Substitutions in a minibinder against a DUF1871 family protein

The target was a DUF1871 family protein from Bacillaceae.

Target sequence: MKRLALPIVTKHINQWDPEYLLELGAPDDEYEYEIKQIVKAVLESKDEIEVAEAIQDTFRRAFDREYDYEECHTIAAKIWKELYE

Starting binder sequence: QTVNEIVQELVAEALANGEDAKSPAVRERVKALFRERMAAAGLLDGYSEAELQFKVDTAFKQHERRKERELRELLQ

Predicted structure:
């Protein structure tokens, strides 16, 4: 299960690209630090709400700005569904 | 050469010359060069000044994050 979480989280975070870094041309591993934190949170969370909060918190800490909860929840729901449903 | 490649190249060049990524003066000069290169390439139409500013700021952010990652790897 842990091996599957990394590629699933990577895909959805990179597709989301909320800082436009990948669009600008950054390599595919640009968000790997944030992704690793989110993978840990996904494996420890009870539901997608906790994952959404973890995404929100991880990115707030990394980029020092607020992220919309509904936007983070949309990403969290995709990750949760692909990993656990 | 794409818009994003132009801004990336200009930011990388400024940083390679030792310029301060956080300096407003550096960012304004890079933005002026970006606008000039965009115009020369016929790509400037359709981009607001805010979009040019955003791309410059984003490119500097990427390079700062790259430098931090490299430092973490060296300290391991």
């Amino acid at each position: 299960m842990k091996r599957l979480a990394l590629p699933i989280v990577t895909k959805h975070i990179n597709q989301w690209d909320p800082e436009y870094l990948l669009e600008l041309g950054a390599p595919d591993d640009e968000y790997e630090y944030e992704i690793k934190q989110i993978v840990k949170a996904v494996l420890e969370s009870k539901d997608e709400i906790e994952v959404a909060e973890a995404i929100q918190d991880t990115f707030r800490r990394a980029f020092d700005r607020e992220y919309d909860y509904e936007e983070c929840h949309t990403i969290a729901a995709k990750i949760w569904k692909e990993l656990y449903e | 050469q794409t818009v994003n490649e132009i801004v990336q190249e200009l930011v990388a060049e400024a940083l390679a010359n030792g310029e301060d990524a956080k300096s407003p003066a550096v960012r304004e000069r890079v933005k002026a060069l970006f606008r000039e290169r965009m115009a020369a390439a016929g790509l400037l139409d359709g981009y607001s000044e805010a979009e040019l500013q955003f791309k410059v700021d984003t490119a500097f952010k990427q390079h700062e994050r790259r430098k931090e990652r490299e430092l973490r790897e060296l300290l391991q």

All structures and binding outcomes below were computed rather than measured.

The first mutant changed the binder's Lys61 to Val. This lysine, in helix 3, formed a salt bridge with the target's Glu19 and lay against its Leu21 and Phe63. With valine introduced, the predicted verdict for binding was impairment. The complex could not be modelled reliably, so no new contacts could be read. Valine may have been too short to replace the lysine's nonpolar contacts while also giving up its charge.

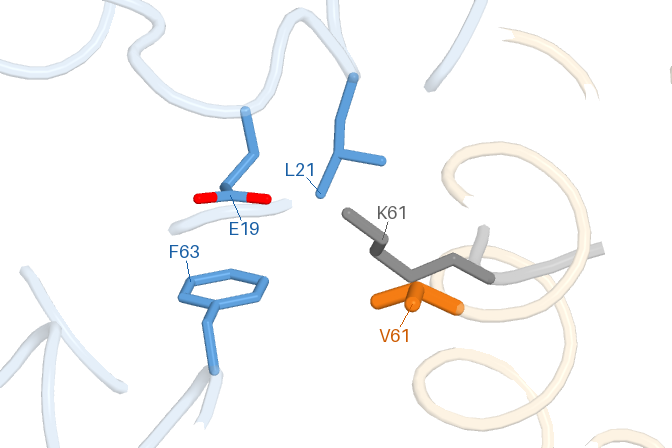
Lys61 to Val beside target Glu19, Leu21 and Phe63, with the old side chain in gray, the new one in orange and target residues in blue. Each close-up shows one of several predicted models, with close polar atoms joined by dashes; the description keeps to bonds found in a majority of the models.

In helix 1 of the binder, Gln8 rested on the target's Leu24. On the matter of Gln8 to Trp, predicted binding suffered badly, and the binder's placement became uncertain. A large, rigid indole may have been hard to fit against this leucine.

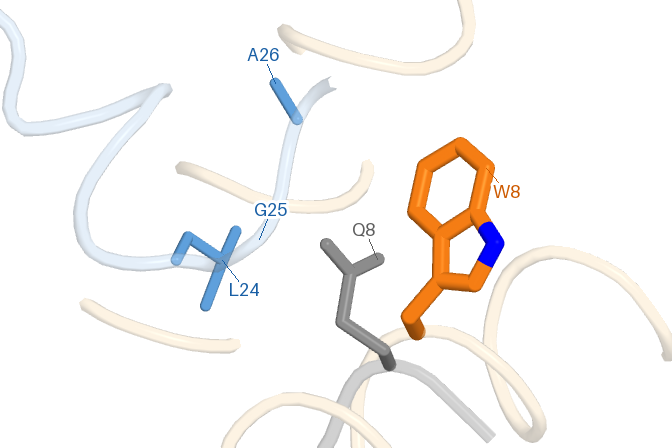
Gln8 to Trp beside target Leu24, Gly25 and Ala26.

The next mutant combined Gln8 to Glu, Arg65 to Val and Arg66 to Gln. Gln8 touched target Leu24, and Arg66, in helix 3, touched target Pro27. Arg65 formed salt bridges with the target's Glu30 and Glu34, hydrogen bonded to the Glu30 backbone and leaned on Phe63. The predicted call was greatly reduced binding, with no dependable model of the complex. Removing arginines and adding a glutamate probably suited this acidic surface poorly, although the substitutions could not be judged separately.

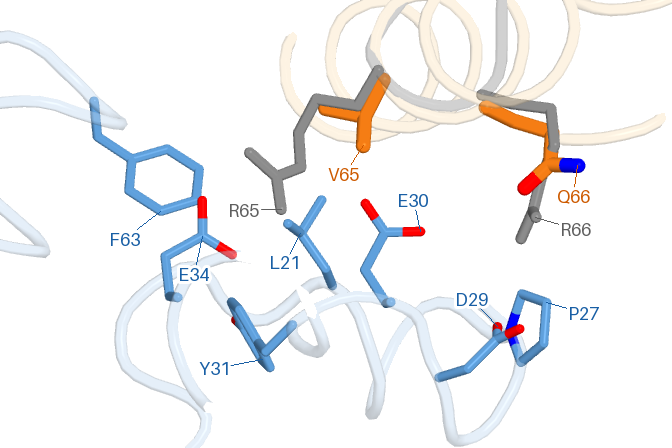
Arg65 to Val and Arg66 to Gln, overlaid on the parent's pose near target Pro27, Glu30, Glu34 and Phe63.

Ala59 to Val, Arg65 to Leu and Arg72 to Lys were made together in helix 3. Ala59 grazed target Leu24, Arg65 held target Glu30 and Glu34, and Arg72 had no lasting contact. Modelled binding after these substitutions deteriorated sharply, and the arrangement of the chains was unresolved. Leucine cannot form salt bridges, which made position 65 the likeliest cause, though it was not isolated.

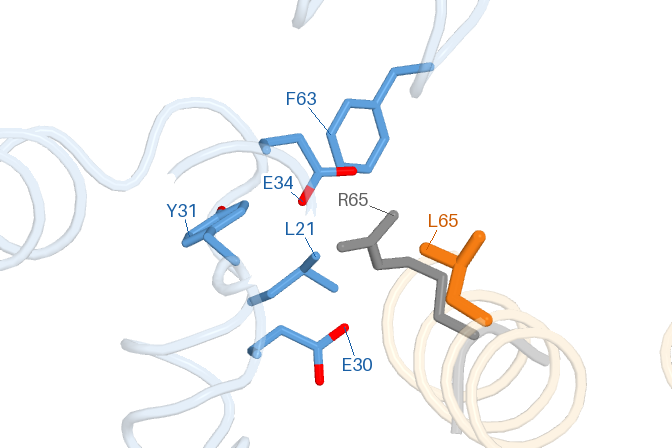
Arg65 to Leu, overlaid on the parent's pose near target Glu30, Glu34 and Phe63.

Lys55 to Trp replaced a helix 3 residue that only brushed target Leu24. The predicted effect on target engagement was a reduction relative to the parent, and no trustworthy pose emerged. So light a contact did not explain the loss. Added bulk, or one less positive charge near an acidic target, might have contributed.

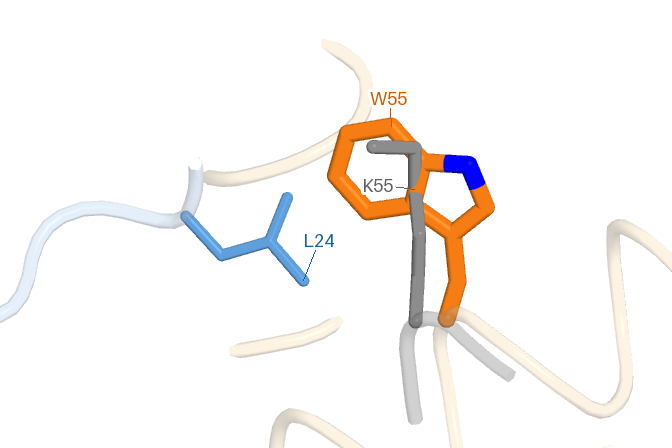
Lys55 to Trp beside target Leu24.

Asn4 to Ser shortened a helix 1 side chain that hydrogen bonded to the backbone of target Glu23 and touched Leu24. The computed consequence was much weaker binding. The binder could not be placed with confidence. Serine can also form hydrogen bonds, but it probably lacked the reach and geometry of the asparagine amide.

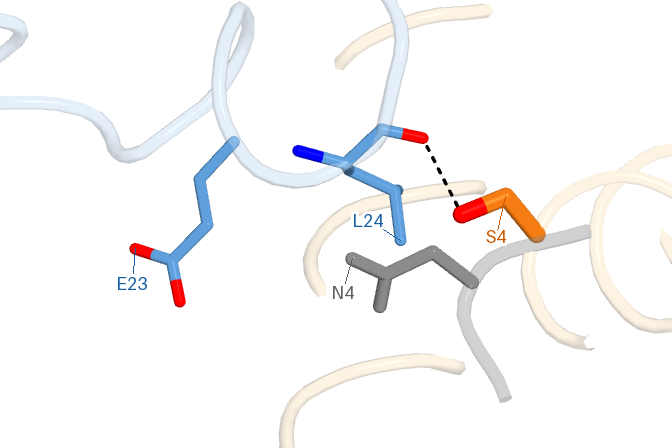
Asn4 to Ser beside target Glu23 and Leu24.

The binder's Gln62, in helix 3, lay against target Leu21 and Ala26. When Gln62 to Tyr was introduced, the predicted verdict was improvement, and this mutant became the parent. The tyrosine contacted target Ala26, Pro27 and Glu30. Aromatic rings often sit well against proline, and this one probably covered the target's loop better than glutamine had.

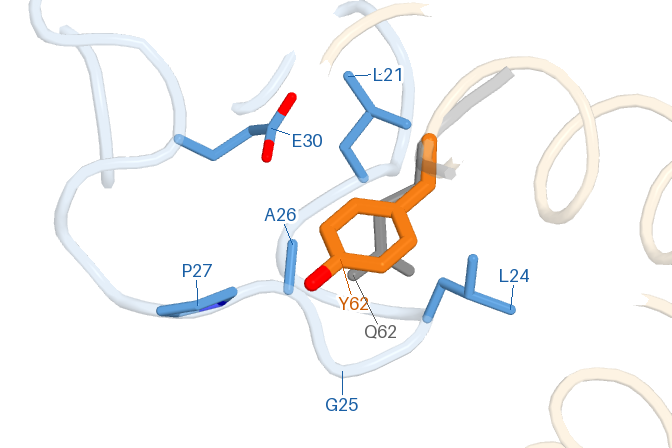
Gln62 to Tyr beside target Leu21, Ala26, Pro27 and Glu30.

Thr58, a turn earlier in the same helix, rested on target Leu24. As for Thr58 to Ala, predicted binding suffered, and the parent was kept. The alanine only skimmed target Glu19, Tyr20, Leu21 and Leu24. Binder Gln8 gained a hydrogen bond to the target's Leu24 backbone, Lys55 gained one to Tyr20, and Phe54 reached Glu19. However, binder Lys61 lost target Leu21, and Tyr62 lost Pro27 and Glu30. With these neighbors, the smaller residue seemed to shift the helix at the expense of the tyrosine's contacts.

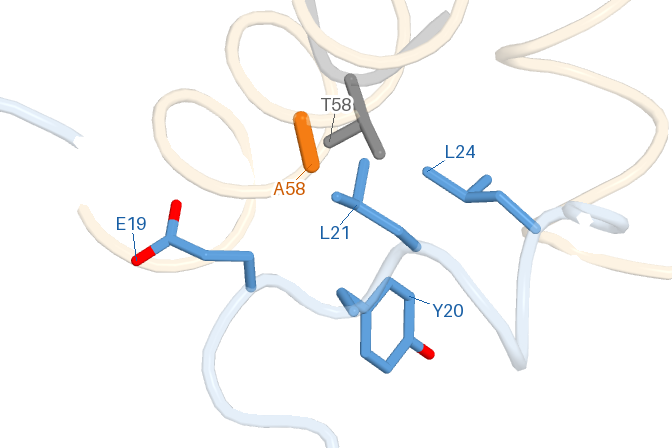
Thr58 to Ala beside target Glu19, Tyr20, Leu21 and Leu24.

Gln8 to Phe was examined next, at the helix 1 position that touched target Leu24. The predicted call was reduced binding. Phenylalanine still lay against Leu24, so the contacts gave no clear reason. Together with the tryptophan result, this suggested that a slender polar side chain suited the position better than an aromatic one.

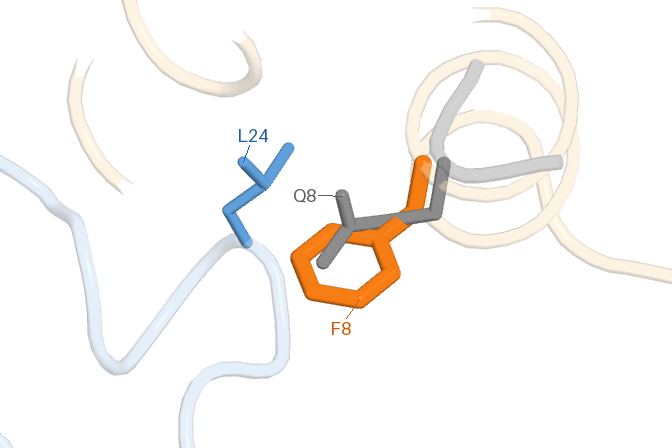
Gln8 to Phe beside target Leu24.

Asp45 to Glu lengthened a binder loop residue that had no persistent contact with the target. Modelled binding after this substitution remained comparable, and the parent was unchanged. The glutamate also stayed clear of the target, and keeping the same charge away from the interface presumably altered little.

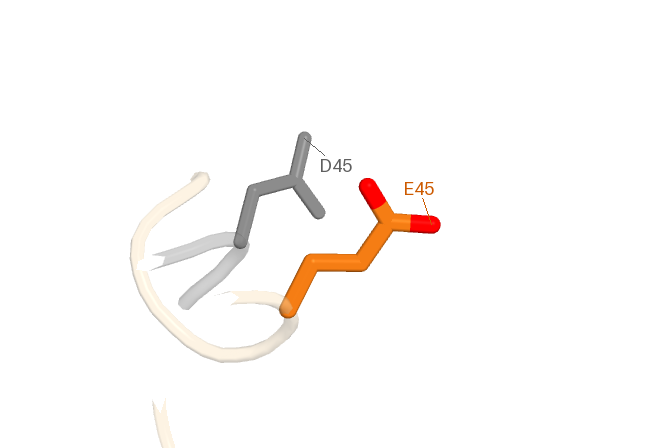
Asp45 to Glu, with no target residue near enough to be drawn.

Another mutant carried Phe54 to Thr, Tyr62 to Arg and Arg65 to Lys, all in helix 3. Phe54 touched target Tyr20, Tyr62 covered target Ala26, Pro27 and Glu30, and Arg65 bridged target Glu30 and Glu34. Predicted target engagement fell far below the parent's, with no reliable pose. Losing the tyrosine ring may have mattered, and lysine has the charge of arginine without its broad hydrogen-bonding group. No single substitution could be blamed.

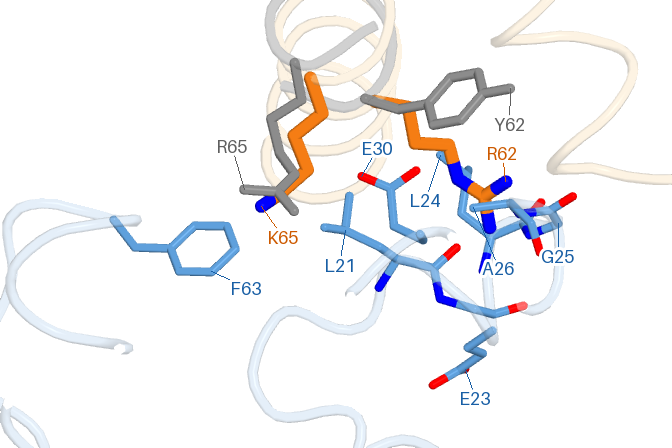
Tyr62 to Arg and Arg65 to Lys, overlaid on the parent's pose near target Leu24, Ala26, Glu30 and Phe63.

Asn4 to Arg put a long, charged side chain in place of the amide that bonded to the target's Glu23 backbone and touched Leu24. The computed consequence was greatly weakened binding. Arginine kept the Leu24 contact but lost the hydrogen bond and formed no salt bridge. As with serine, the result suggested that a precise fit to the target backbone mattered here.

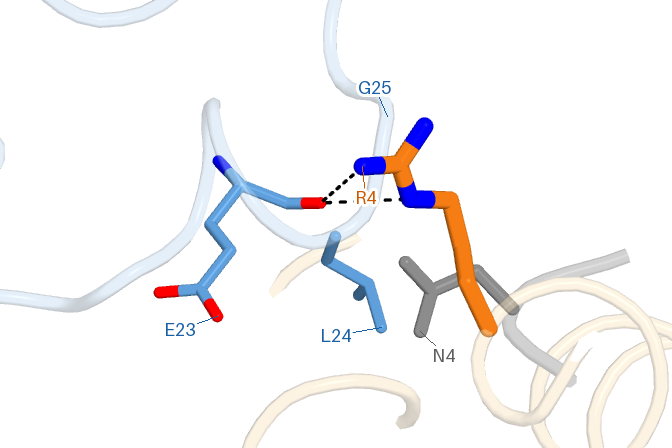
Asn4 to Arg beside target Glu23, Leu24 and Gly25.

Phe54 to Gln, Lys61 to Ile and His63 to Gly were combined in helix 3. Phe54 lay on target Tyr20, Lys61 paired with target Glu19 and touched Leu21 and Phe63, and the binder's His63 made no regular contact. With these introduced, the predicted verdict was a large improvement, and all three passed into the new parent. Gln54 still touched target Tyr20, Ile61 lay against target Phe63, and Gly63 stayed out of contact. Binder Asn4 gained a hydrogen bond to the target's Leu24 backbone, while Thr58 gained one to the Glu19 backbone and reached Tyr20. Binder Arg69 lost its salt bridge with target Asp29.

The binder may have settled into a better fit, though no one substitution could take the credit. The salt bridge to target Glu19 was evidently dispensable in this combination, and isoleucine may have reached nonpolar surface that the shorter valine could not.

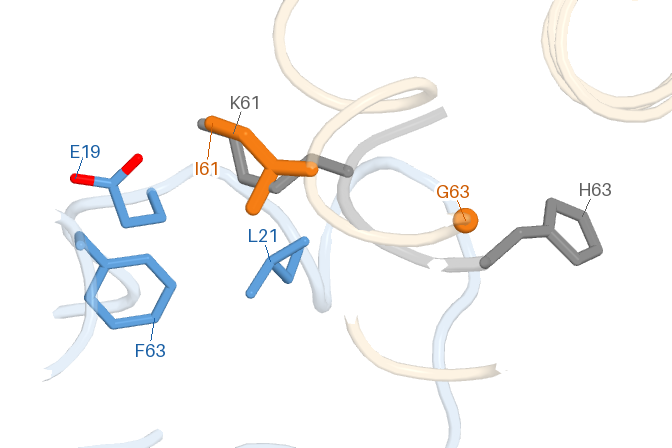
Lys61 to Ile and His63 to Gly, shown with target Glu19, Leu21 and Phe63.

The following mutant carried Val7 to Ala, Tyr62 to Leu and Arg65 to His. Val7, in helix 1, grazed target Leu24. Tyr62 now spanned target Leu24, Ala26, Pro27 and Glu30, and Arg65 still held target Glu30 and Glu34. On the matter of this combination, predicted binding suffered severely, and the pose was left in doubt. Leucine lacks a flat ring, and histidine is shorter than arginine and mostly uncharged, so either could have contributed.

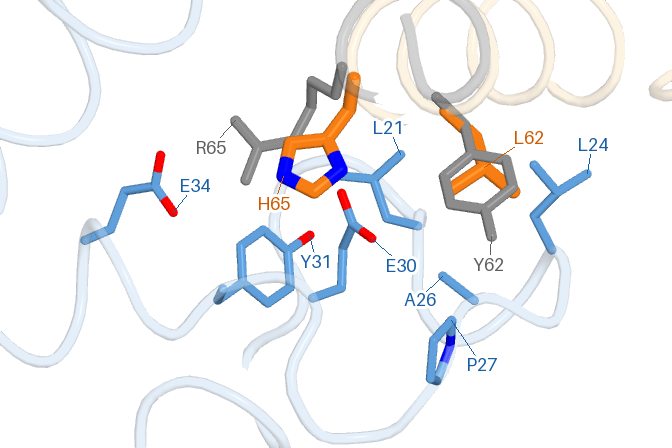
Tyr62 to Leu and Arg65 to His, overlaid on the parent's pose near target Ala26, Pro27, Glu30 and Glu34.

Lys55 to Tyr was tried at a position that, in this parent, lightly touched target Glu23. The predicted call was greatly reduced binding, without a credible pose. The contacts again explained little, but both aromatic replacements were consistent with a preference for a flexible, positive residue at this edge.

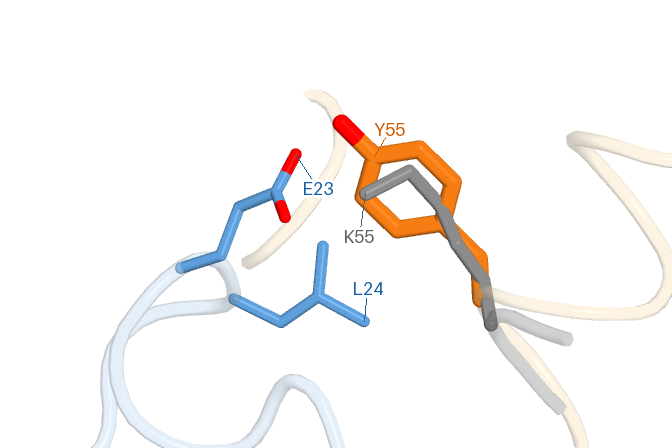
Lys55 to Tyr beside target Glu23 and Leu24.

Gln8 to Ala, Thr58 to Lys and Arg69 to His were introduced together. Gln8 touched target Leu24. Thr58 bonded to the target's Glu19 backbone and sat among Tyr20, Leu21 and Leu24, while Arg69 held target Glu30 by a salt bridge and a backbone hydrogen bond. Modelled binding deteriorated greatly, and no placement was convincing. Lysine may have crowded the snug site at 58, but the other substitutions also removed contacting groups.

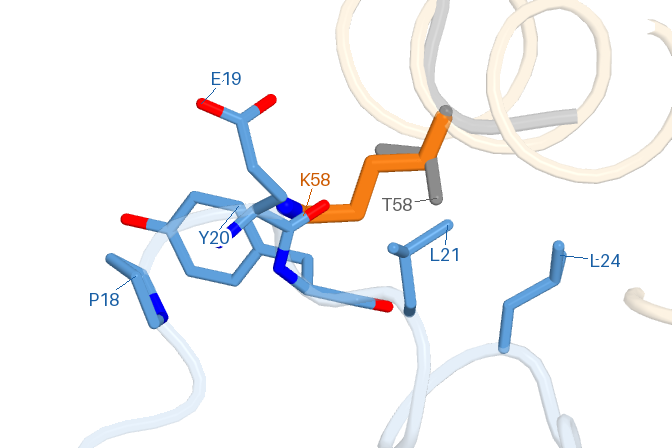
Thr58 to Lys, overlaid on the parent's pose near target Glu19, Tyr20, Leu21 and Leu24.

Arg65 to Ala, made alone, removed the side chain that engaged target Glu30, Glu34 and Phe63. The predicted effect on target engagement was a large drop from the parent, and the complex could no longer be modelled dependably. This isolated what the combined mutants had suggested: the arginine probably anchored helix 3 to the target's glutamates.

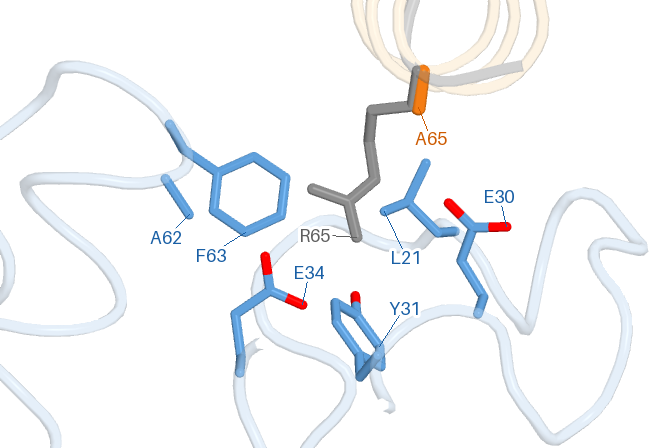
Arg65 to Ala, overlaid on the parent's pose near target Glu30, Glu34 and Phe63.

Thr58 to Ala was then made in the current parent, where the threonine bonded to the target's Glu19 backbone and touched Tyr20, Leu21 and Leu24. The computed consequence was strengthened binding, and the substitution was kept. Alanine rested on target Tyr20, and binder Ile61 gained contact with target Leu21. The smaller side chain may have let the isoleucine settle closer. The same substitution had been unfavorable alongside Phe54, Lys61 and His63, so its value appeared to depend on its neighbors.

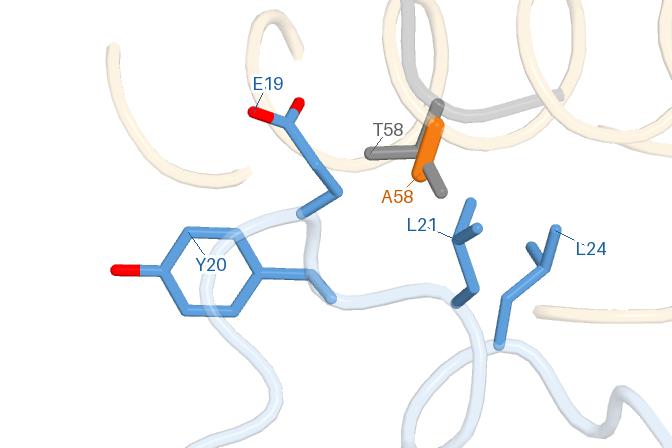
Thr58 to Ala in the Ile61 parent, beside target Glu19, Tyr20, Leu21 and Leu24.

This last mutant was the best design overall, carrying Phe54 to Gln, Thr58 to Ala, Lys61 to Ile, Gln62 to Tyr and His63 to Gly. It was predicted to bind far better than the starting design, with a confidently modelled interface.

Final binder sequence: QTVNEIVQELVAEALANGEDAKSPAVRERVKALFRERMAAAGLLDGYSEAELQQKVDAAFIYGERRKERELRELLQ

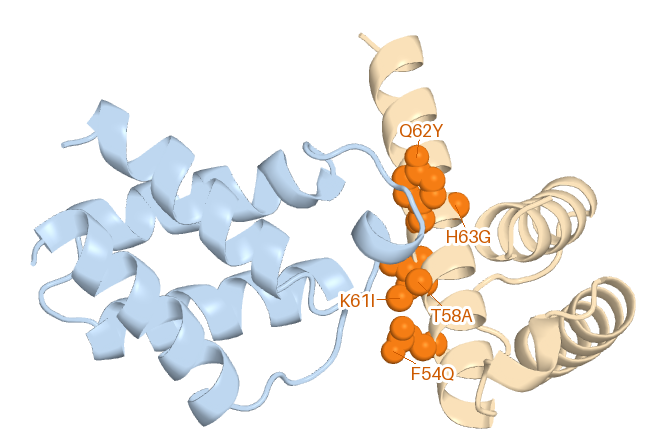
The whole final complex, with the target in pale blue, the binder in pale orange and side chains that differ from the start as orange spheres.

Overall, the predictions favored a binder that met the target's acidic patch with arginine and fitted closely around its Tyr20 to Pro27 stretch. On helix 3, they favored Arg65 against target Glu30 and Glu34, supported by Arg69 on Glu30, and the aromatic Tyr62 across target Leu24, Ala26, Pro27 and Glu30. Nonpolar Ile61 suited target Leu21 and Phe63, with small Ala58 and polar Gln54 on target Tyr20 and Ala59 on target Leu24. Alanine at 58 was favored only once Gln54, Ile61 and Gly63 were present. On helix 1, the amides of Asn4 and Gln8 flanked target Leu24 and bonded to its backbone, with Asn4 also reaching that of Glu23. The predictions argued against replacing Arg65, putting serine or arginine at 4, using valine at 61 in the starting design, and placing aromatic residues at 8 or 55.